Minibinder variants against the bacteriophage T5 Orf172 DNA-binding domain-containing protein

The target is the bacteriophage T5 Orf172 DNA-binding domain-containing protein.

Target sequence: MSKQICYVIINPAWPEWVKIGFTSKEEMKTRLSTYQTGSPFRDYEVYHEVYFDDAKAAEKEVNKRLKQMNATQGTGKEWYKMPKSIASNMIDSVLDDLEEGSL

Starting binder sequence: SKEDIIAMRFQVVETPKNIPIIFPHARPPKSPEPPPPGTVRITERPEPLPNPWKVVSIDLEADSKTMSIAEVRKIGREAAEKVKAELLQ

Structure prediction before any mutation:
């Protein structure tokens, strides 16, 4: 199944950190439930989600920008020490750039 | 009215380990009315983010009756490139 959503997951326990991932699930509710099994407080939140028509192009560009930004990564590869507003704005910008055809 | 406003934000984002990166995206208008025809209202402000993040937001608003989205995006890109150059010193 192709990935359709790029998402930003946050947890108030680690306010300086975001998880940026992709999922082929149709809704983030389903993907978020997987994260909640790893918490005694069910305190993961979907901060941002963006749907892409071309998920492969989106993933390629998002990963390119994450490399350019070079934010500190956690032991898990998809966790970044980054303000959530920056993560969400970067993903929104990828969508706008793909729709404009400037990539 | 707000329906007559093209609104965009450009963010110039720098960490200590990278060259500043420009993130354009559409946004809801803040103003109730568009600026005068043929003009672009530009607001630049540093964001108060924790170190090592340095971010400058550039908000643009224009009258959709006299300017296209492409024109506003070009003006915003030029403004963002100036800020990027200033951050590089």
């Amino acid at each position: 199944m192709s990935k359709q959503i790029c998402y930003v997951i946050i947890n108030p326990a680690w306010p300086e950190w975001v998880k940026i991932g992709f999922t082929s699930k149709e809704e983030m509710k389903t993907r978020l439930s997987t994260y909640q099994t790893g918490s005694p407080f069910r305190d993961y939140e979907v901060y941002h989600e963006v749907y892409f028509d071309d998920a492969k192009a989106a993933e390629k560009e998002v990963n390119k920008r994450l490399k350019q930004m070079n934010a500190t990564q956690g032991t898990g590869k998809e966790w970044y020490k980054m303000p959530k507003s920056i993560a969400s704005n970067m993903i929104d910008s990828v969508l706008d750039d793909l729709e404009e055809g400037s990539l | 009215s707000k329906e007559d406003i093209i609104a965009m934000r450009f963010q110039v984002v720098e960490t200590p380990k990278n060259i500043p990166i420009i993130f354009p995206h559409a946004r809801p208008p803040k103003s109730p009315e568009p600026p005068p025809p043929g003009t672009v209202r530009i607001t630049e402000r540093p964001e108060p983010l924790p170190n090592p993040w340095k971010v400058v937001s550039i908000d643009l608003e224009a009258d959709s009756k006299t300017m296209s989205i492409a024109e506003v995006r070009k003006i915003g890109r030029e403004a963002a490139e100036k800020v990027k150059a200033e951050l590089l010193q």

All structures and binding outcomes here are predictions, with no experimental measurements behind them.

Candidate 1 makes the mutations F23N, A26G and V55L in the starting binder and is predicted to destabilize the complex. Beforehand, binder F23 lies against target M69 and M90, binder A26 hydrogen-bonds through its backbone to target D96, and binder V55 touches target I86. The mutant cannot be placed reliably. Losing a nonpolar ring or loosening a strand with glycine could be responsible, but the effects cannot be separated. The starting binder remains the working design.

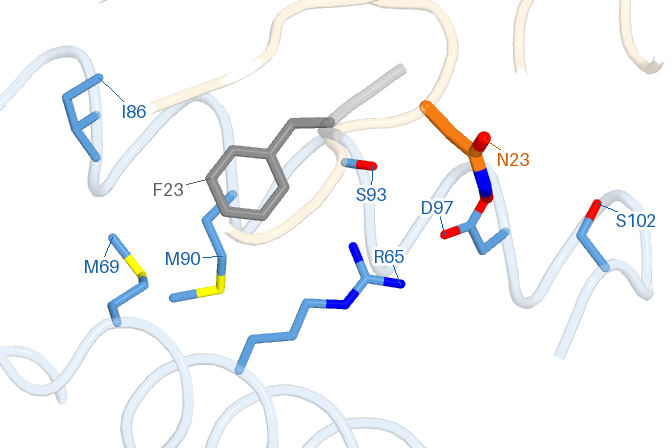
Binder F23N near target M69 and M90, with the old side chain gray, the new one orange and target residues blue. In every panel, a dashed line is a polar contact in that particular model; the description keeps to bonds found in a majority of the models.

Candidate 2, with H25F and P50W, is expected to enhance affinity. On binder strand 2, F25 keeps the histidine's contacts with target N89 and D92 and also reaches S93. In a binder loop, W50 meets target E16, M82 and P83, where proline had no steady partner. Binder T15, P16 and K17 settle against target M69 or N70, while binder N18 and A26 lose hydrogen bonds. Either larger ring may help by covering more surface. Both mutations enter the working design.

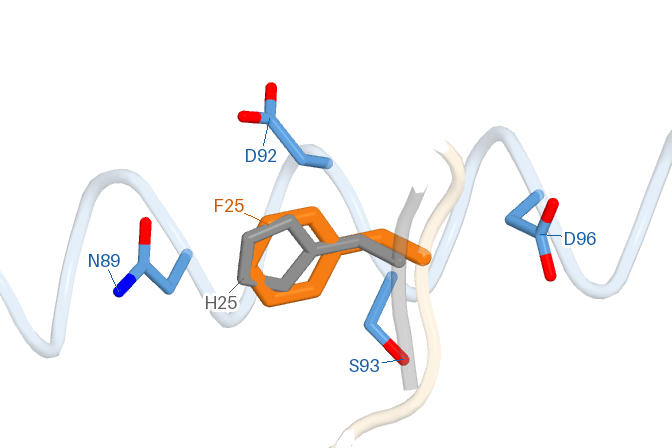
Binder H25F beside target N89, D92, S93 and D96.

Candidate 3 introduces P24W, which is predicted to stabilize the complex. This strand 2 position keeps its backbone hydrogen bond to target S93, and the tryptophan now rests against target D96 and E100 and hydrogen-bonds to D97. Binder A26 regains its backbone bond to target D96, although binder R73 loses a salt bridge to that residue. An indole plausibly suits this acidic stretch of helix because it offers both a broad face and an NH donor. W24 is carried forward.

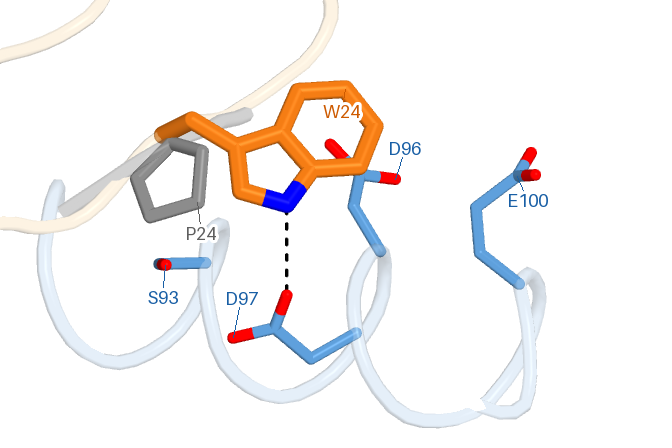
Binder P24W with target S93, D96, D97 and E100.

Candidate 4 carries V55E and is expected to reduce affinity sharply. The valine on binder strand 4 sits against target I86, and with glutamate there, no dependable binding arrangement emerges. The likely cost is placing a charge against a nonpolar side chain that cannot compensate for the water it gives up. The working design keeps V55.

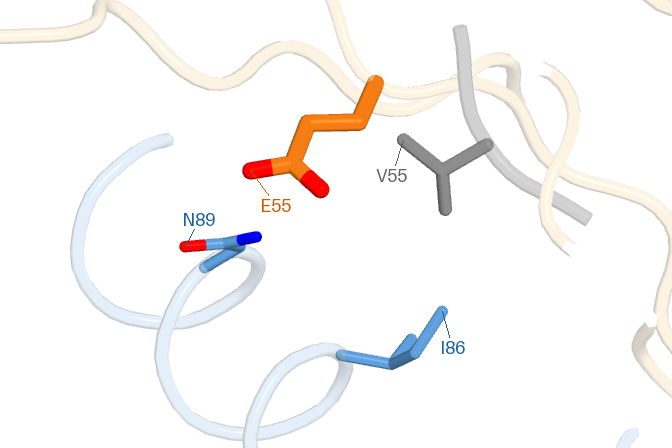
Binder V55E next to target I86 and N89.

Candidate 5 combines P16V, F25H and L49E, and the set is predicted to destabilize the complex strongly. Two binder loop positions disengage, 16 from target N70 and 49 from target P83 and I86. Binder H25 still touches target N89 and D92 and even adds a hydrogen bond to N89. Replacing leucine with a charge beside a nonpolar patch is one plausible cause, though it is not isolated here. None of these mutations is kept.

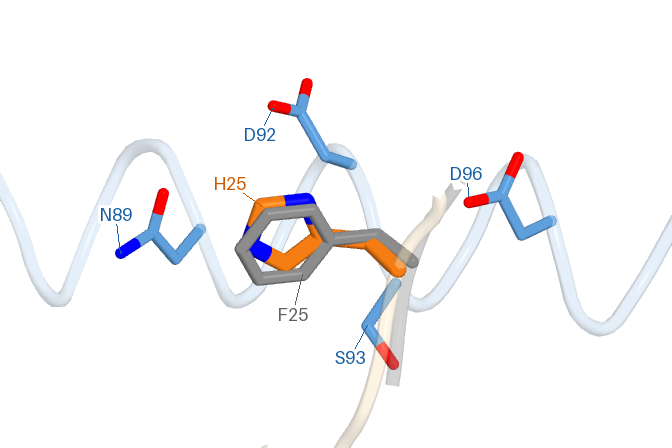
Binder F25H alongside target N89, D92 and S93.

For candidate 6, F25A with W53L, the expectation is greatly reduced affinity. In the working design, loop residue W53 spans target M69, A71, M82, P83 and I86, while binder F25 covers target N89 and D92. With both rings replaced by smaller side chains, the binder finds no convincing position, presumably because too much contact surface is gone. The working design is unchanged.

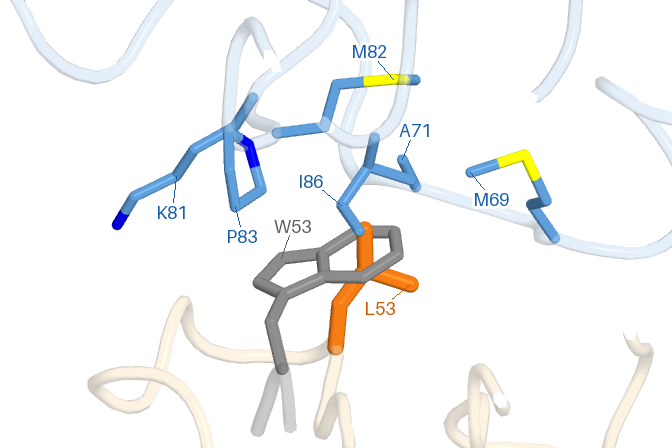
Binder W53L among target M69, A71, M82, P83 and I86.

Candidate 7 brings together A26K, W53I and V55Y and is predicted to destabilize the complex severely. Binder K26 keeps the backbone bond to target D96 and adds a salt bridge to E100. Binder I53, however, retains only target M82 from the tryptophan's patch. Binder Y55 still meets target I86, but binder V13 and L49 lose their hold on it. The nonpolar losses appear to outweigh anything the new charge pair offers, and the set is dropped.

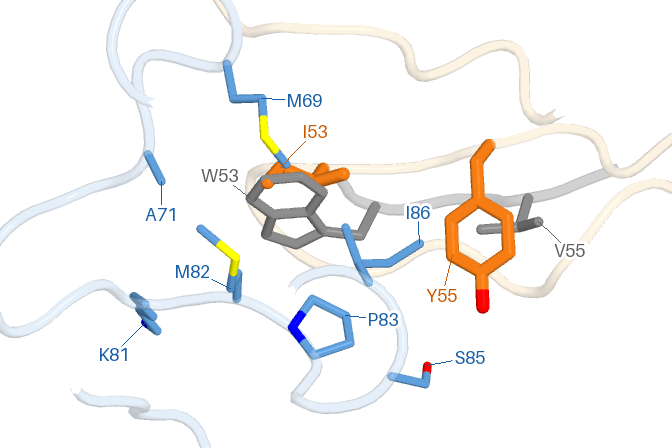
Binder W53I and V55Y with target M69, M82, P83 and I86.

Candidate 8 has F23D, F25N and W53D, which together are expected to reduce affinity drastically. Binder F23 normally lies over target N89, M90 and S93, with binder F25 and W53 covering nearby surface. All three rings become small polar groups, and the model gives no trustworthy complex. Lost burial and added negative charge near an acidic helix could both contribute. The rings stay in the working design.

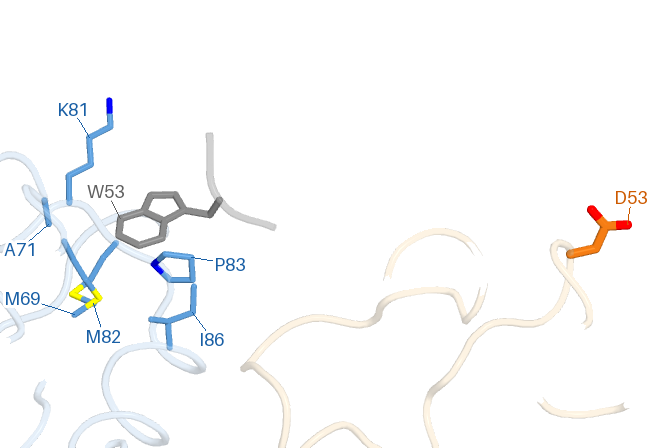
Binder W53D, with the variant laid onto the earlier design's pose, near target M69, M82, P83 and I86.

In candidate 9, F23P and W50E are predicted to destabilize the complex greatly. The mutations remove the phenyl ring from target N89, M90 and S93 and the indole from target E16 and P83, leaving the binder's placement uncertain. Proline lacks a backbone NH and fits poorly within strands, so it may distort strand 2, but this pair alone cannot assign the blame. Neither is adopted.

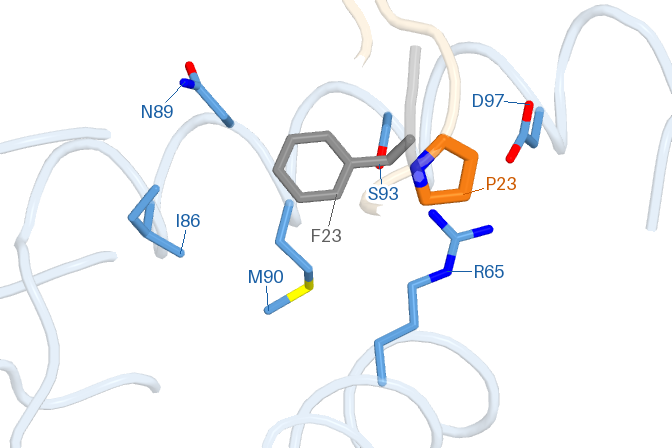
Binder F23P facing target N89, M90 and S93.

Candidate 10 makes the single mutation W53Y and is expected to reduce affinity by a wide margin. Although tyrosine is aromatic, no reliable bound structure results. Its smaller ring probably cannot span the target patch of M69, A71, M82, P83 and I86, and its hydroxyl brings polarity to a largely nonpolar site. W53 is retained.

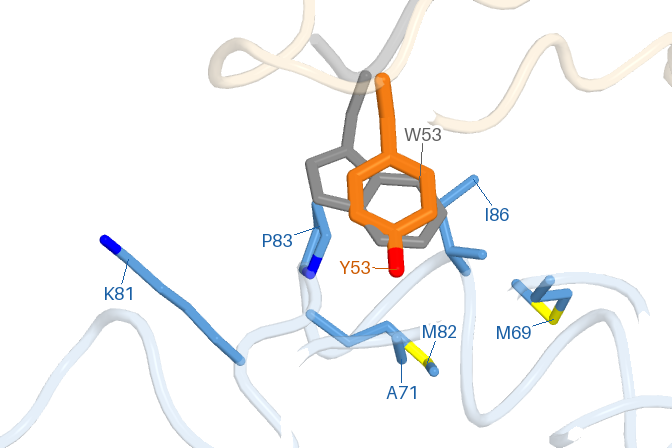
Binder W53Y with target M69, A71, M82, P83 and I86.

Candidate 11 pairs F23N with F25D, and strong destabilization of the complex is predicted. The two phenylalanines cover target N89, M90, D92 and S93, and without them the binder has no well-defined position, even with W53 present. This suggests that strand 2 needs nonpolar bulk of its own, and binder D25 may also repel target D92. The working design keeps both phenylalanines.

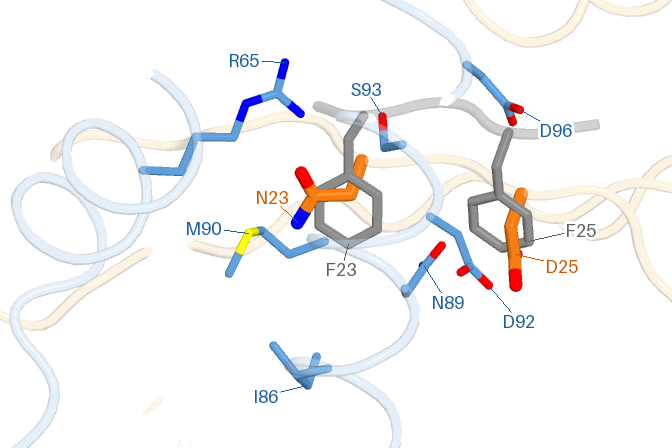
Binder F23N and F25D beside target N89, M90, D92 and S93.

Candidate 12 carries W50E alone and is expected to leave affinity about the same. The tryptophan's contacts with target E16 and P83 give way to a glutamate close to the like charge of target E16. Elsewhere, binder K17 and N18 gain hydrogen bonds to target N70 and M69, as binder T15, P16 and L49 lose contacts. Position 50 seems tolerant, which points to F23P as the main problem in candidate 9. With no gain, the working design stays as it is.

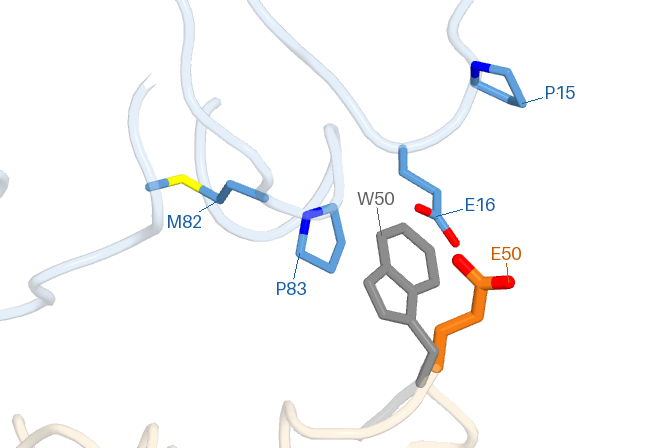
Binder W50E near target P15, E16, M82 and P83.

Candidate 13, V55Y, is predicted to destabilize the complex substantially. Tyrosine still touches target I86, but the binder shifts, pulling its L49 away from target P83 and I86 and its P16 away from target N70. The ring is probably too bulky for the space valine fills, so one contact survives at the expense of others. V55 stays.

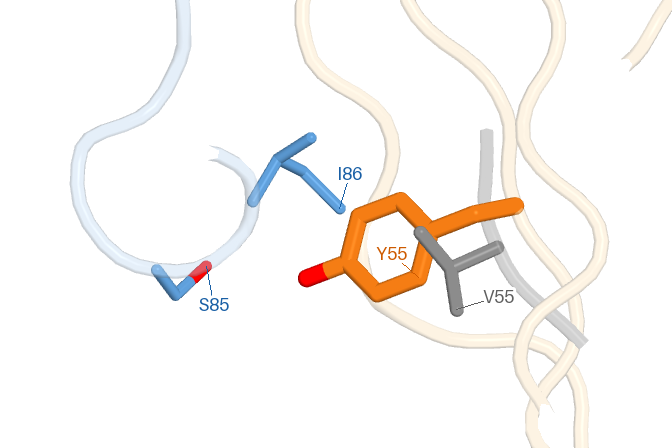
Binder V55Y beside target S85 and I86.

Candidate 14 combines A26R, W50P and I69L and is expected to enhance affinity. Binder R26 keeps the backbone bond to target D96 and now also leans against that residue. On binder helix 1, L69 makes fuller contact with target E100, which isoleucine only grazed. Restoring proline at binder position 50 gives up target E16 and P83, and binder P16 leaves target N70. The gains along the acidic helix may explain the result, though no mutation is isolated. All three join the working design.

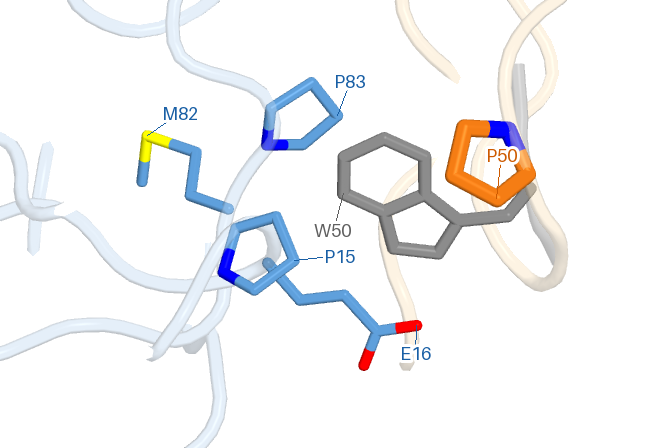
Binder W50P with target P15, E16, M82 and P83.

With W24P and D63N, candidate 15 is predicted to destabilize the complex heavily. Binder P24 preserves the backbone bond to target S93 but loses the indole's interactions with target D96, D97 and E100. Binder R26 also releases target D96, and binder R73 switches its salt bridge from target E100 to D96. Binder position 63 has no steady target contact in either form, so losing W24 is the likelier cause, in line with candidate 3. Both mutations are discarded.

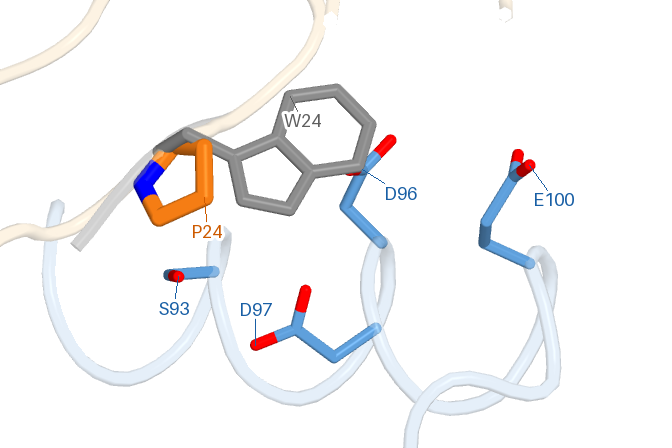
Binder W24P alongside target S93, D96, D97 and E100.

Candidate 16 introduces R26K, L49V and R73H, and enhanced affinity is expected. Binder K26 holds on to target D96 and forms a salt bridge with E100. On helix 1, binder H73 gives up the arginine's bridge to target E100 and rests against target L103, which binder W24 now reaches too. Binder V49 only brushes target S85 and I86, while binder P50 meets target P83 and binder K17 hydrogen-bonds to target T72. The benefit may come from a better fit around the end of the target helix, but no single mutation can be credited. This becomes the working design.

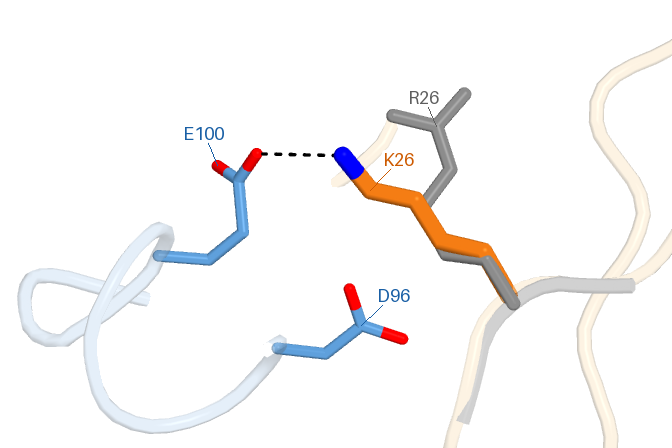
Binder R26K with target D96 and E100.

Candidate 17 contains N18S and W53F and is predicted to destabilize the complex markedly. Binder loop residue N18 has only a faint contact with target Q68 and M69, and serine makes no steady one. Binder F53 keeps target P83 and I86 but loses M69, A71 and M82. The binder shifts, also giving up contacts with target Q68, T72 and L103. Given the earlier results at position 53, the smaller ring is the stronger suspect. The pair is set aside.

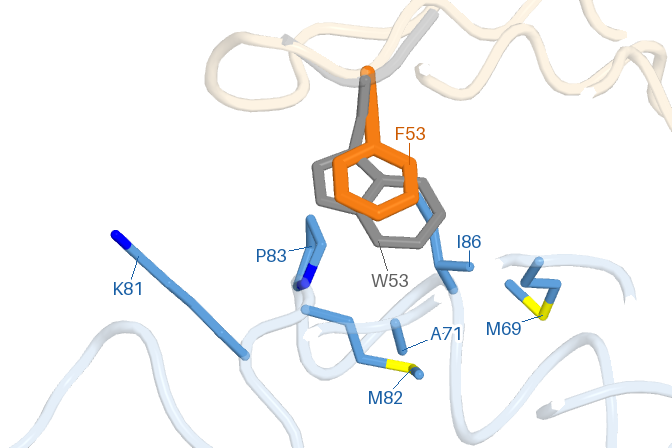
Binder W53F among target M69, A71, M82, P83 and I86.

Candidate 18 makes the mutation P48E, with essentially no change in the predicted stability of the complex. Neither residue at this binder loop position engages the target steadily, which probably explains the tolerance. Binder Q11 gains a contact with target N89, and binder K17 loses its hydrogen bond to target T72. The working design keeps P48.

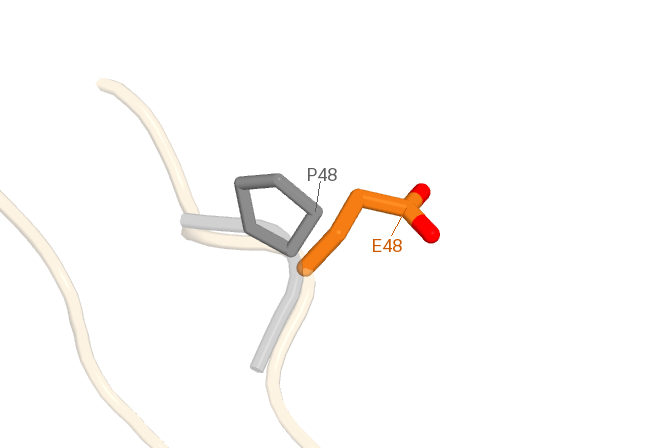
Binder P48E, with no target residue close enough to be drawn.

Candidate 19, W53M, is expected to reduce affinity steeply. Of the whole patch under the tryptophan, methionine just skims target P83. The binder moves, separating its V13 from target I86 and its P50 from target P83. Nonpolar character alone seems insufficient here, as a slender, flexible chain does not reproduce the broad, rigid indole. The mutation is not kept.

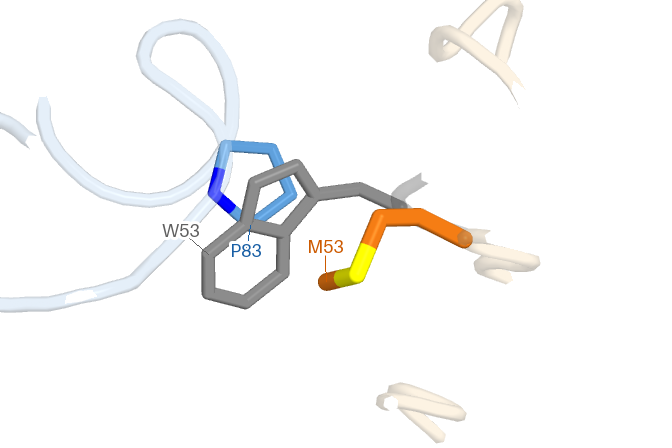
Binder W53M near target P83, with the old binder laid onto the new pose.

The best design overall is candidate 16, which is predicted to form a far more stable complex than the starting binder and has a confidently modelled interface. It differs from the start by P24W, H25F, A26K, L49V, I69L and R73H.

Final binder sequence: SKEDIIAMRFQVVETPKNIPIIFWFKRPPKSPEPPPPGTVRITERPEPVPNPWKVVSIDLEADSKTMSLAEVHKIGREAAEKVKAELLQ

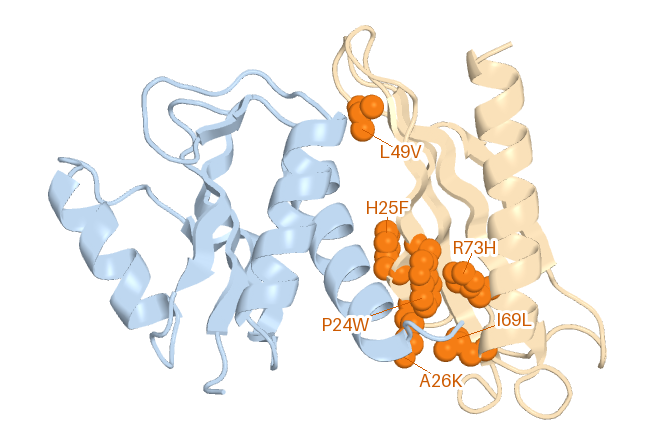
The whole final complex, with the target pale blue, the binder pale orange and the side chains that differ from the start as orange spheres.

The predictions favor a binder that covers two neighboring target surfaces. The first is the nonpolar patch of M69, A71, M82, P83 and I86. It calls for tryptophan at binder position 53, where every candidate with a replacement fares far worse, and for a compact nonpolar residue, valine, at position 55 against target I86.

The second is the target helix from N89 to E100, met by binder strand 2. Here the predictions favor phenylalanines at binder positions 23 and 25, tryptophan at 24 with its hydrogen bond to target D97, and backbone hydrogen bonds to target S93 and D96. W24 is the only gain shown by a single mutation. Lysine at binder position 26, paired with target E100, and binder L69 and H73 near target L103 are supported only in combination with other mutations.

Binder loop positions 48 and 50 accept glutamate with little predicted effect. The changes to avoid are a smaller side chain at 53, charge or a bulky ring at 55, proline at 23 or 24, and small polar residues in place of the pair of rings at 23 and 25.